# Fitting a nanobody to a bacterial endonuclease

How do you cover a protein surface that mixes oily side chains with charges and exposed backbone? Burying nonpolar groups is usually favorable, but a polar group that gives up its water needs a new partner. This site, on an endonuclease from the bacterial candidate phyla, presents both kinds of surface across strands, helices and loops.

Target sequence: MKEEYRVYVLYSEGLKQTYTGHTGSLDRRLFRHNNGLEKSTKHGAPWILIYEEPFSTRTEAIKKEKELKTGKGRDFLKSFRPGSPPRRTKD

Starting nanobody: QLQLVESGGGLVQAGGSMRLSCAASRNIYNYVVGWHRQAPGKQRELVAWIIGSYIDYADSVKGRFTISRDNTKNTVYLQMNSLKVEDTAVYYCAAIKYESSDWYWGQGTQVTVSS

In silico complex, binder last:
Amino acid sequence: MKEEYRVYVLYSEGLKQTYTGHTGSLDRRLFRHNNGLEKSTKHGAPWILIYEEPFSTRTEAIKKEKELKTGKGRDFLKSFRPGSPPRRTKD
Amino acid sequence: QLQLVESGGGLVQAGGSMRLSCAASRNIYNYVVGWHRQAPGKQRELVAWIIGSYIDYADSVKGRFTISRDNTKNTVYLQMNSLKVEDTAVYYCAAIKYESSDWYWGQGTQVTVSS
């Protein structure tokens, strides 16, 4: 069977931050992020899955991961403020 | 283009329940999908939104409204319980792909709560 890679984005409400990665096993990786087994993310648990996309090659997954890491995911998520008028995106 | 169609609105008595549906013309996984409402003379406000497993609500609807998603039907729902007269509004479904700037809006569905 061909290996499948998933690019994912997690959100920590406590840190107000996103984390982006790729993995061959999303369930195992998400468990590690949320149980203190990943140094880079242990302080932000719980991490909530907000994005996932499958790729058939690691090269494509890494390319997508790089695009998402240069994006503005934290600022994007901050723009959604329940109970308030929509934020202007031009500012 | 992504098209969104709301349904399920109508007239309901205070204390009652109603479920809104937002059917998308294609897969909306990895989109932020939200329900907005606009009462007469008021600004449109976001009342609930979902992306992946993350969900948030306006304080005014917490505990009464539940947003959910069925990806096999490309549909997002808003279950509204314990309805109050102040919930009377046109409810709009809106969607935007993660980190994009292109918003898609439905045409809205009227919810009227009578006492």
């Amino acid at each position: 069977m061909k290996e499948e890679y998933r690019v994912y984005v997690l959100y920590s409400e406590g840190l107000k931050q996103t984390y982006t990665g790729h993995t061959g096993s999303l369930d195992r990786r998400l468990f590690r992020h949320n149980n203190g087994l990943e140094k880079s993310t242990k302080h932000g648990a719980p991490w909530i899955l907000i994005y996932e996309e499958p790729f058939s090659t690691r090269t494509e997954a890494i390319k997508k991961e790089k695009e998402l890491k240069t994006g503005k995911g934290r600022d994007f998520l901050k723009s959604f403020r329940p109970g308030s008028p929509p934020r202007r995106t031009k500012d | 283009q992504l098209q969104l169609v709301e349904s399920g609105g109508g007239l309901v008595q205070a204390g009652g329940s109603m479920r809104l549906s937002c059917a998308a013309s294609r897969n909306i996984y990895n989109y932020v999908v939200g329900w907005h409402r606009q009462a007469p003379g008021k600004q449109r406000e976001l009342v609930a939104w979902i992306i992946g497993s993350y969900i948030d609500y306006a304080d005014s609807v917490k505990g009464r409204f539940t947003i959910s998603r069925d990806n096999t039907k490309n549909t997002v729902y808003l279950q509204m319980n314990s309805l109050k007269v102040e919930d009377t509004a046109v409810y709009y479904c809106a969607a935007i792909k993660y980190e994009s700037s292109d918003w898609y809006w439905g045409q809205g569905t009227q919810v009227t709560v009578s006492s």

All structures and binding effects here are model predictions, and experiments might show something different. Residues are numbered sequentially along each chain, not by an antibody scheme. Each mutant is made from, and compared with, the best design so far, called the reference.

1. With tyrosine 57 to phenylalanine, isoleucine 96 to leucine and tyrosine 98 to phenylalanine installed, the nanobody is predicted to be a far inferior binder. In the reference, its Ile96 rests against target Phe76 and Phe80, its Tyr98 lies among target Val9, Ile50, Tyr51, Leu68 and Phe76, and its Tyr57 grazes target Pro82. Conservative as the mutations look, the mutant cannot be placed reliably, and none can be blamed individually.

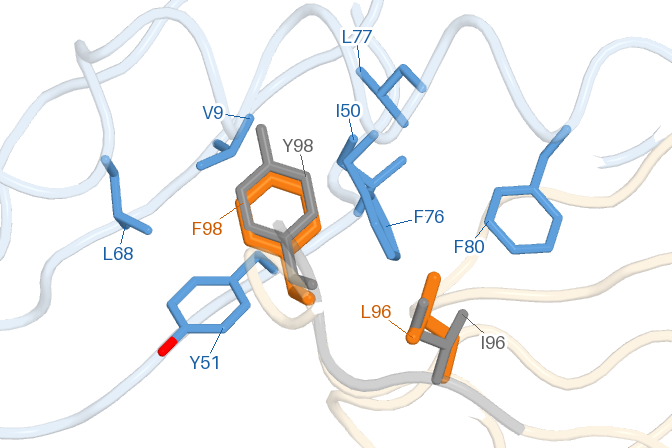
Tyrosine 98 to phenylalanine and isoleucine 96 to leucine, with old side chains gray, new ones orange and target residues, including Ile50, Phe76 and Phe80, blue. Only one of the repeated predictions is pictured each time, with dashes for its possible hydrogen bonds; a bond that most other predictions lack is treated as absent in the text.

2. Taken together, tyrosine 54 to phenylalanine, tyrosine 57 to arginine and tyrosine 98 to proline appear to disfavor predicted binding strongly. No dependable complex emerges. The binder gives up the hydroxyl that bonds to target Glu13 and gains a charge, while proline removes the ring at 98 and may distort CDR3.

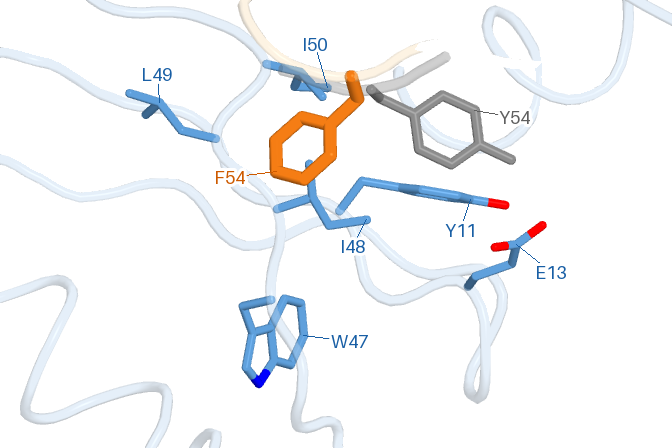
Tyrosine 54 to phenylalanine, overlaid on the reference pose near target Tyr11, Glu13 and Ile48.

3. Valine 32 to methionine is likely a major setback. Binder Val32 sits against target Phe76 and Phe80, whereas the mutant finds no convincing fit. Methionine is also hydrophobic, so its long, flexible shape may be the problem.

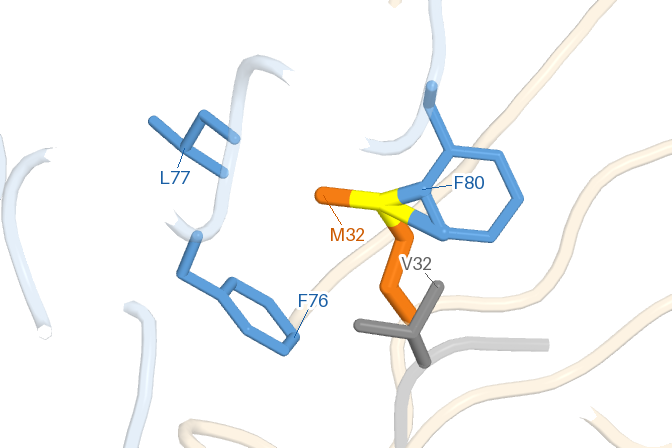
Valine 32 to methionine beside target Phe76, Leu77 and Phe80.

4. Changing glycine 52 to tryptophan is expected to give a much poorer binder. The glycine only brushes target Leu49 and Ile50, but neighboring binder Ser53 forms a backbone hydrogen bond with that leucine. The mutant's placement is uncertain; perhaps a bulky ring prevents this close approach.

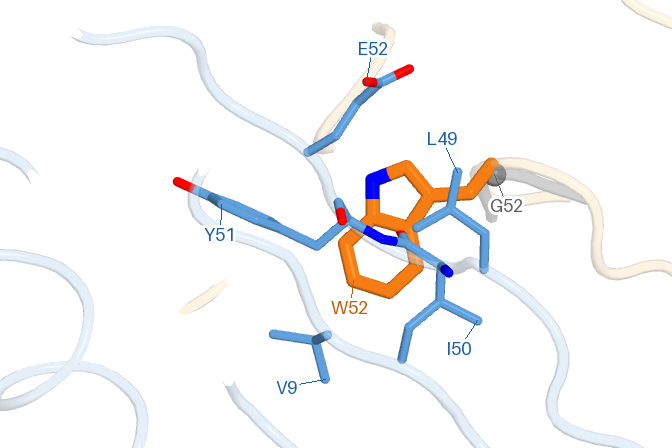
Glycine 52 to tryptophan, overlaid on the reference pose near target Leu49 and Ile50.

5. In combination, tyrosine 29 to lysine, tryptophan 49 to leucine and tyrosine 54 to isoleucine sharply weaken modelled binding. The original rings touch the target at Glu52, at Leu77 and Phe80, and at Tyr11, Glu13 and Ile48, respectively. Losing so much aromatic surface may explain why no clear binding mode remains.

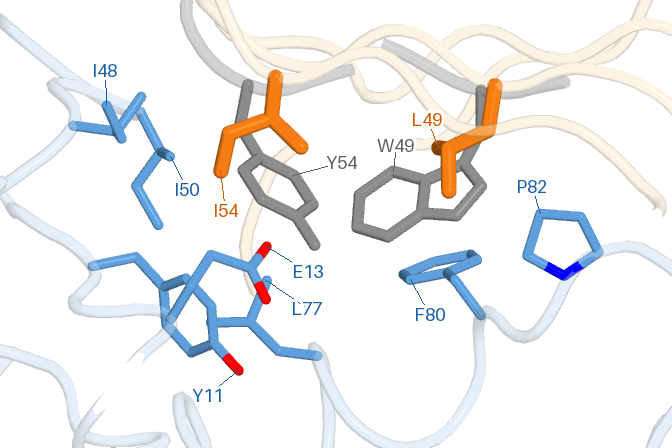
Tyrosine 54 to isoleucine and tryptophan 49 to leucine, with target Tyr11, Ile48, Leu77 and Phe80.

6. The set of tyrosine 29 to phenylalanine, valine 32 to leucine and glutamate 99 to leucine is likely an improvement. Binder Phe29 loses a hydrogen bond to target Glu52 but adds contact with target Leu49 and Tyr51. Binder Leu32 still meets target Phe76 and Phe80. Binder Leu99 gives up hydrogen bonds to the target backbone at Lys72 and Gly73, and lies against target Leu68, Lys72 and Phe76. Elsewhere, binder Trp49 swaps packing against target Phe80 for a bond to its backbone. Better nonpolar packing plausibly outweighs the lost bonds, though the credit cannot be divided. All three mutations enter the reference.

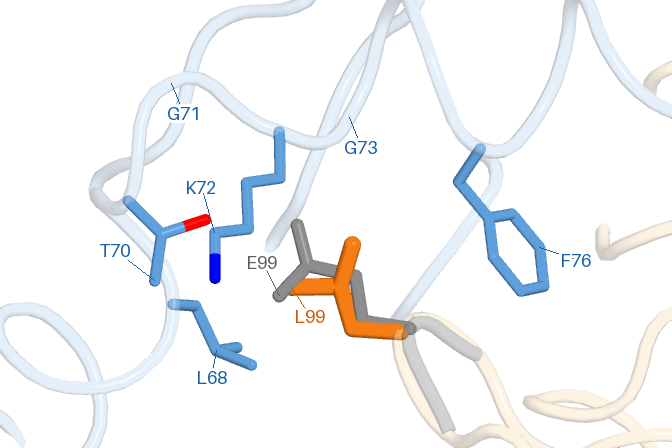
Glutamate 99 to leucine among target Leu68, Lys72, Gly73 and Phe76.

7. With tyrosine 54 to glycine installed, the nanobody is predicted to be an inferior binder. Tyrosine covers target Tyr11, Glu13 and Ile48 and hydrogen-bonds to the glutamate, while glycine merely skims target Ile48 and Leu49. Contacts with target Leu77 and Leu68 also slip, so lost packing is a reasonable explanation.

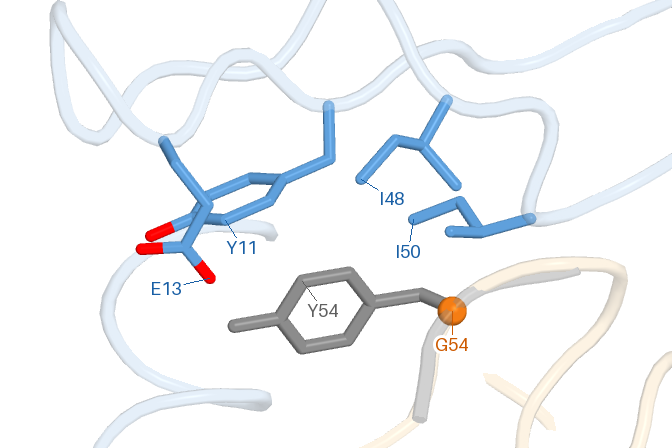
Tyrosine 54 to glycine beside target Tyr11, Glu13 and Ile48.

8. On its own, leucine 99 to valine appears to disfavor computed binding heavily. Leucine reaches target Leu68, Lys72 and Phe76, but valine yields no trustworthy complex. Since glutamate is also accommodated here, valine may be too short, or branch too near the backbone.

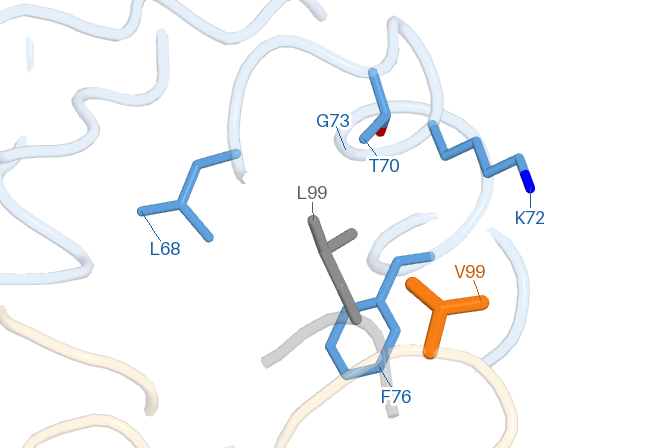
Leucine 99 to valine, overlaid on the reference pose near target Leu68, Lys72 and Phe76.

9. Tryptophan 49 to phenylalanine is likely a step forward. Tryptophan touches target Leu77 and Pro82 and hydrogen-bonds to the backbone of target Phe80. Phenylalanine drops the bond and the leucine contact, keeps the proline, and nestles against Phe80 itself. The smaller ring may simply fit this nonpolar patch better. The mutation joins the reference.

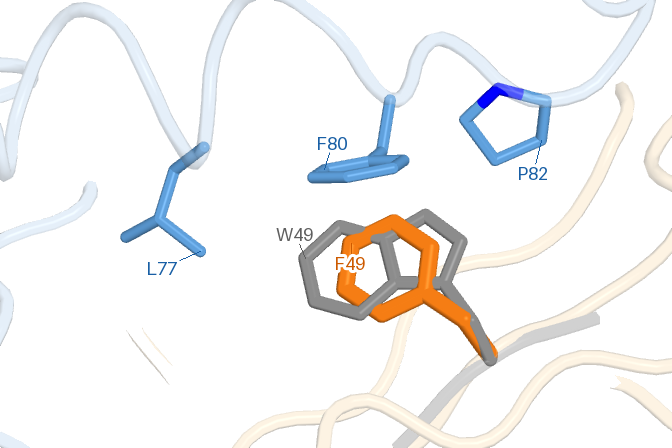
Tryptophan 49 to phenylalanine beside target Leu77, Phe80 and Pro82.

10. Changing asparagine 30 to valine is expected to give a weaker binder. Both residues touch target Tyr51, but valine's side chain cannot hydrogen-bond to the backbone of target Glu52. Binder Phe29 also loses target Leu49 and Tyr51, and a new contact between binder Ile51 and target Leu77 apparently fails to compensate.

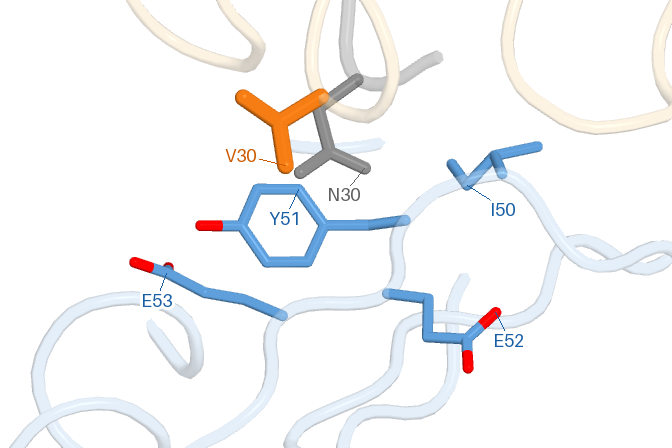
Asparagine 30 to valine beside target Tyr51 and Glu52.

11. Together, tyrosine 54 to valine, isoleucine 96 to serine and tyrosine 98 to asparagine greatly reduce predicted binding. The mutant has no reliable orientation. One mutation shrinks the side chain over target Tyr11 and Ile48, and the others replace residues touching target Phe76 with small polar ones, probably a poor match for an oily surface.

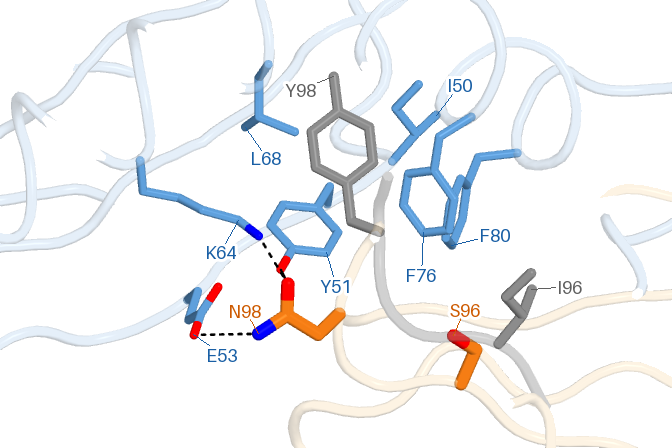
Tyrosine 98 to asparagine and isoleucine 96 to serine, with target Ile50, Leu68, Phe76 and Phe80.

12. Combining asparagine 30 to leucine, alanine 58 to asparagine and tryptophan 103 to glutamine is likely a large setback. In the reference, these residues respectively bond to the backbone of target Glu52, touch target Pro82 and lean on target Phe80. The mutant's geometry is too uncertain to show which change matters most.

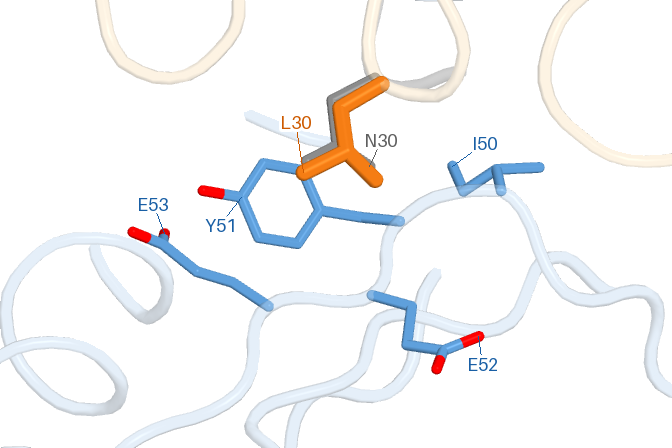
Asparagine 30 to leucine, overlaid on the reference pose near target Tyr51 and Glu52.

13. With tyrosine 98 to methionine installed, the nanobody is predicted to bind far less well. Methionine keeps target Val9, Ile50, Tyr51 and Phe76 but loses Leu68 and Gly73. A broad, rigid ring seems to bridge the target's strands and helices in a way that a flexible chain cannot.

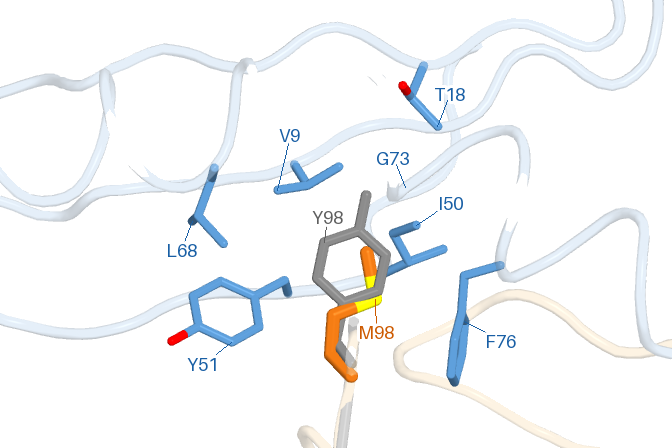
Tyrosine 98 to methionine among target Val9, Ile50, Leu68 and Phe76.

14. Taken alone, asparagine 30 to tryptophan appears to disfavor modelled binding strongly. The ring spreads along target Leu49 through Glu52, yet the hydrogen bond to the target backbone disappears, and binder Phe29 again loses target Leu49 and Tyr51. These losses echo the valine mutant and suggest that wider contact cannot replace a well-placed polar group.

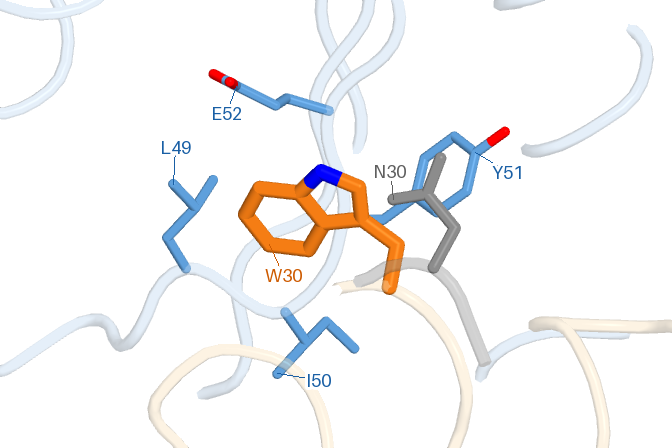
Asparagine 30 to tryptophan along target Leu49, Ile50, Tyr51 and Glu52.

15. The trio of phenylalanine 49 to lysine, serine 53 to threonine and tyrosine 98 to phenylalanine is likely a severe setback. Binder Lys49 bonds to the backbone of target Leu77 but abandons target Phe80 and Pro82. Binder Thr53 keeps its backbone pairing with target Leu49 and adds a bond there. Binder Phe98 retains tyrosine's contacts, although neighboring Leu99 loses target Leu68. Lysine is a plausible culprit, but it is never tested alone.

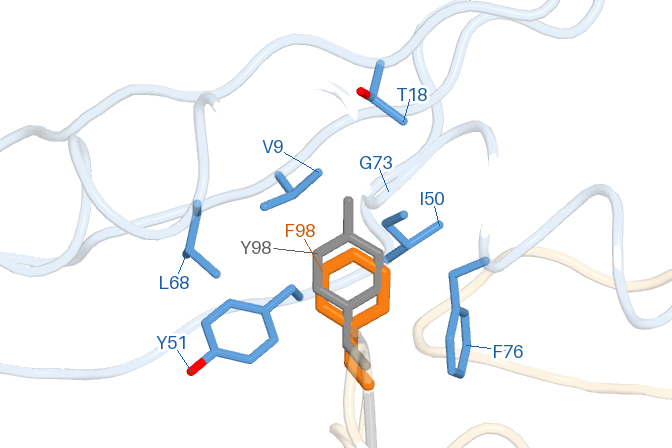
Tyrosine 98 to phenylalanine among target Val9, Ile50, Leu68 and Phe76.

16. Changing tyrosine 54 to phenylalanine is expected to give a roughly equivalent binder. The ring still covers target Tyr11, Glu13 and Ile48, without the hydrogen bond to the glutamate. Set beside the glycine mutant, this suggests that the ring matters more than its hydroxyl. The reference keeps tyrosine.

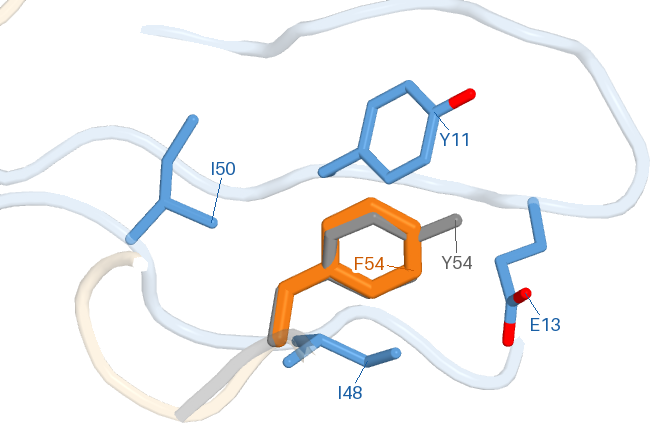
Tyrosine 54 to phenylalanine beside target Tyr11, Glu13 and Ile48.

The best design overall is mutant 9, carrying tyrosine 29 to phenylalanine, valine 32 to leucine, tryptophan 49 to phenylalanine and glutamate 99 to leucine. It is predicted to bind better than the starting nanobody, with a confidently modelled interface.

Final sequence: QLQLVESGGGLVQAGGSMRLSCAASRNIFNYLVGWHRQAPGKQRELVAFIIGSYIDYADSVKGRFTISRDNTKNTVYLQMNSLKVEDTAVYYCAAIKYLSSDWYWGQGTQVTVSS

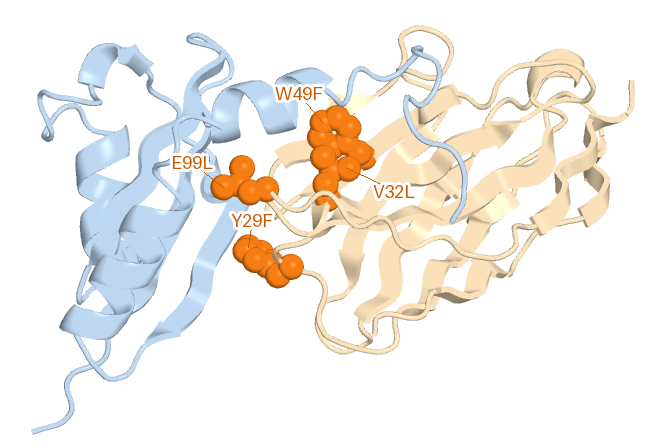
The final complex, with the target pale blue, the binder pale orange and side chains that differ from the start as orange spheres.

What does this target want? The predictions favor well-fitted nonpolar cover for target Phe76, Phe80 and Pro82, supplied by binder Leu32, Leu46, Phe49, Ile96, Leu99 and Trp103. Binder Tyr98 links that patch to the target's strands. Phenylalanine is preferred to tryptophan at binder position 49, while Phe29, Leu32 and Leu99 are supported as an improvement only as a group.

Along the target's strands, the predictions favor an aromatic ring at binder position 54, with or without a hydroxyl, and a hydrogen-bonding asparagine at 30. The best design also retains backbone bonds from binder Ser53 and Leu46 to target Leu49 and Gly83.

On the binder, the predictions argue against methionine at 32 or 98, valine at 99, tryptophan at 52, glycine at 54 and hydrophobic replacements at 30. Most of those residues are oily too, so a side chain here seems to need a suitable length and shape as much as nonpolar character.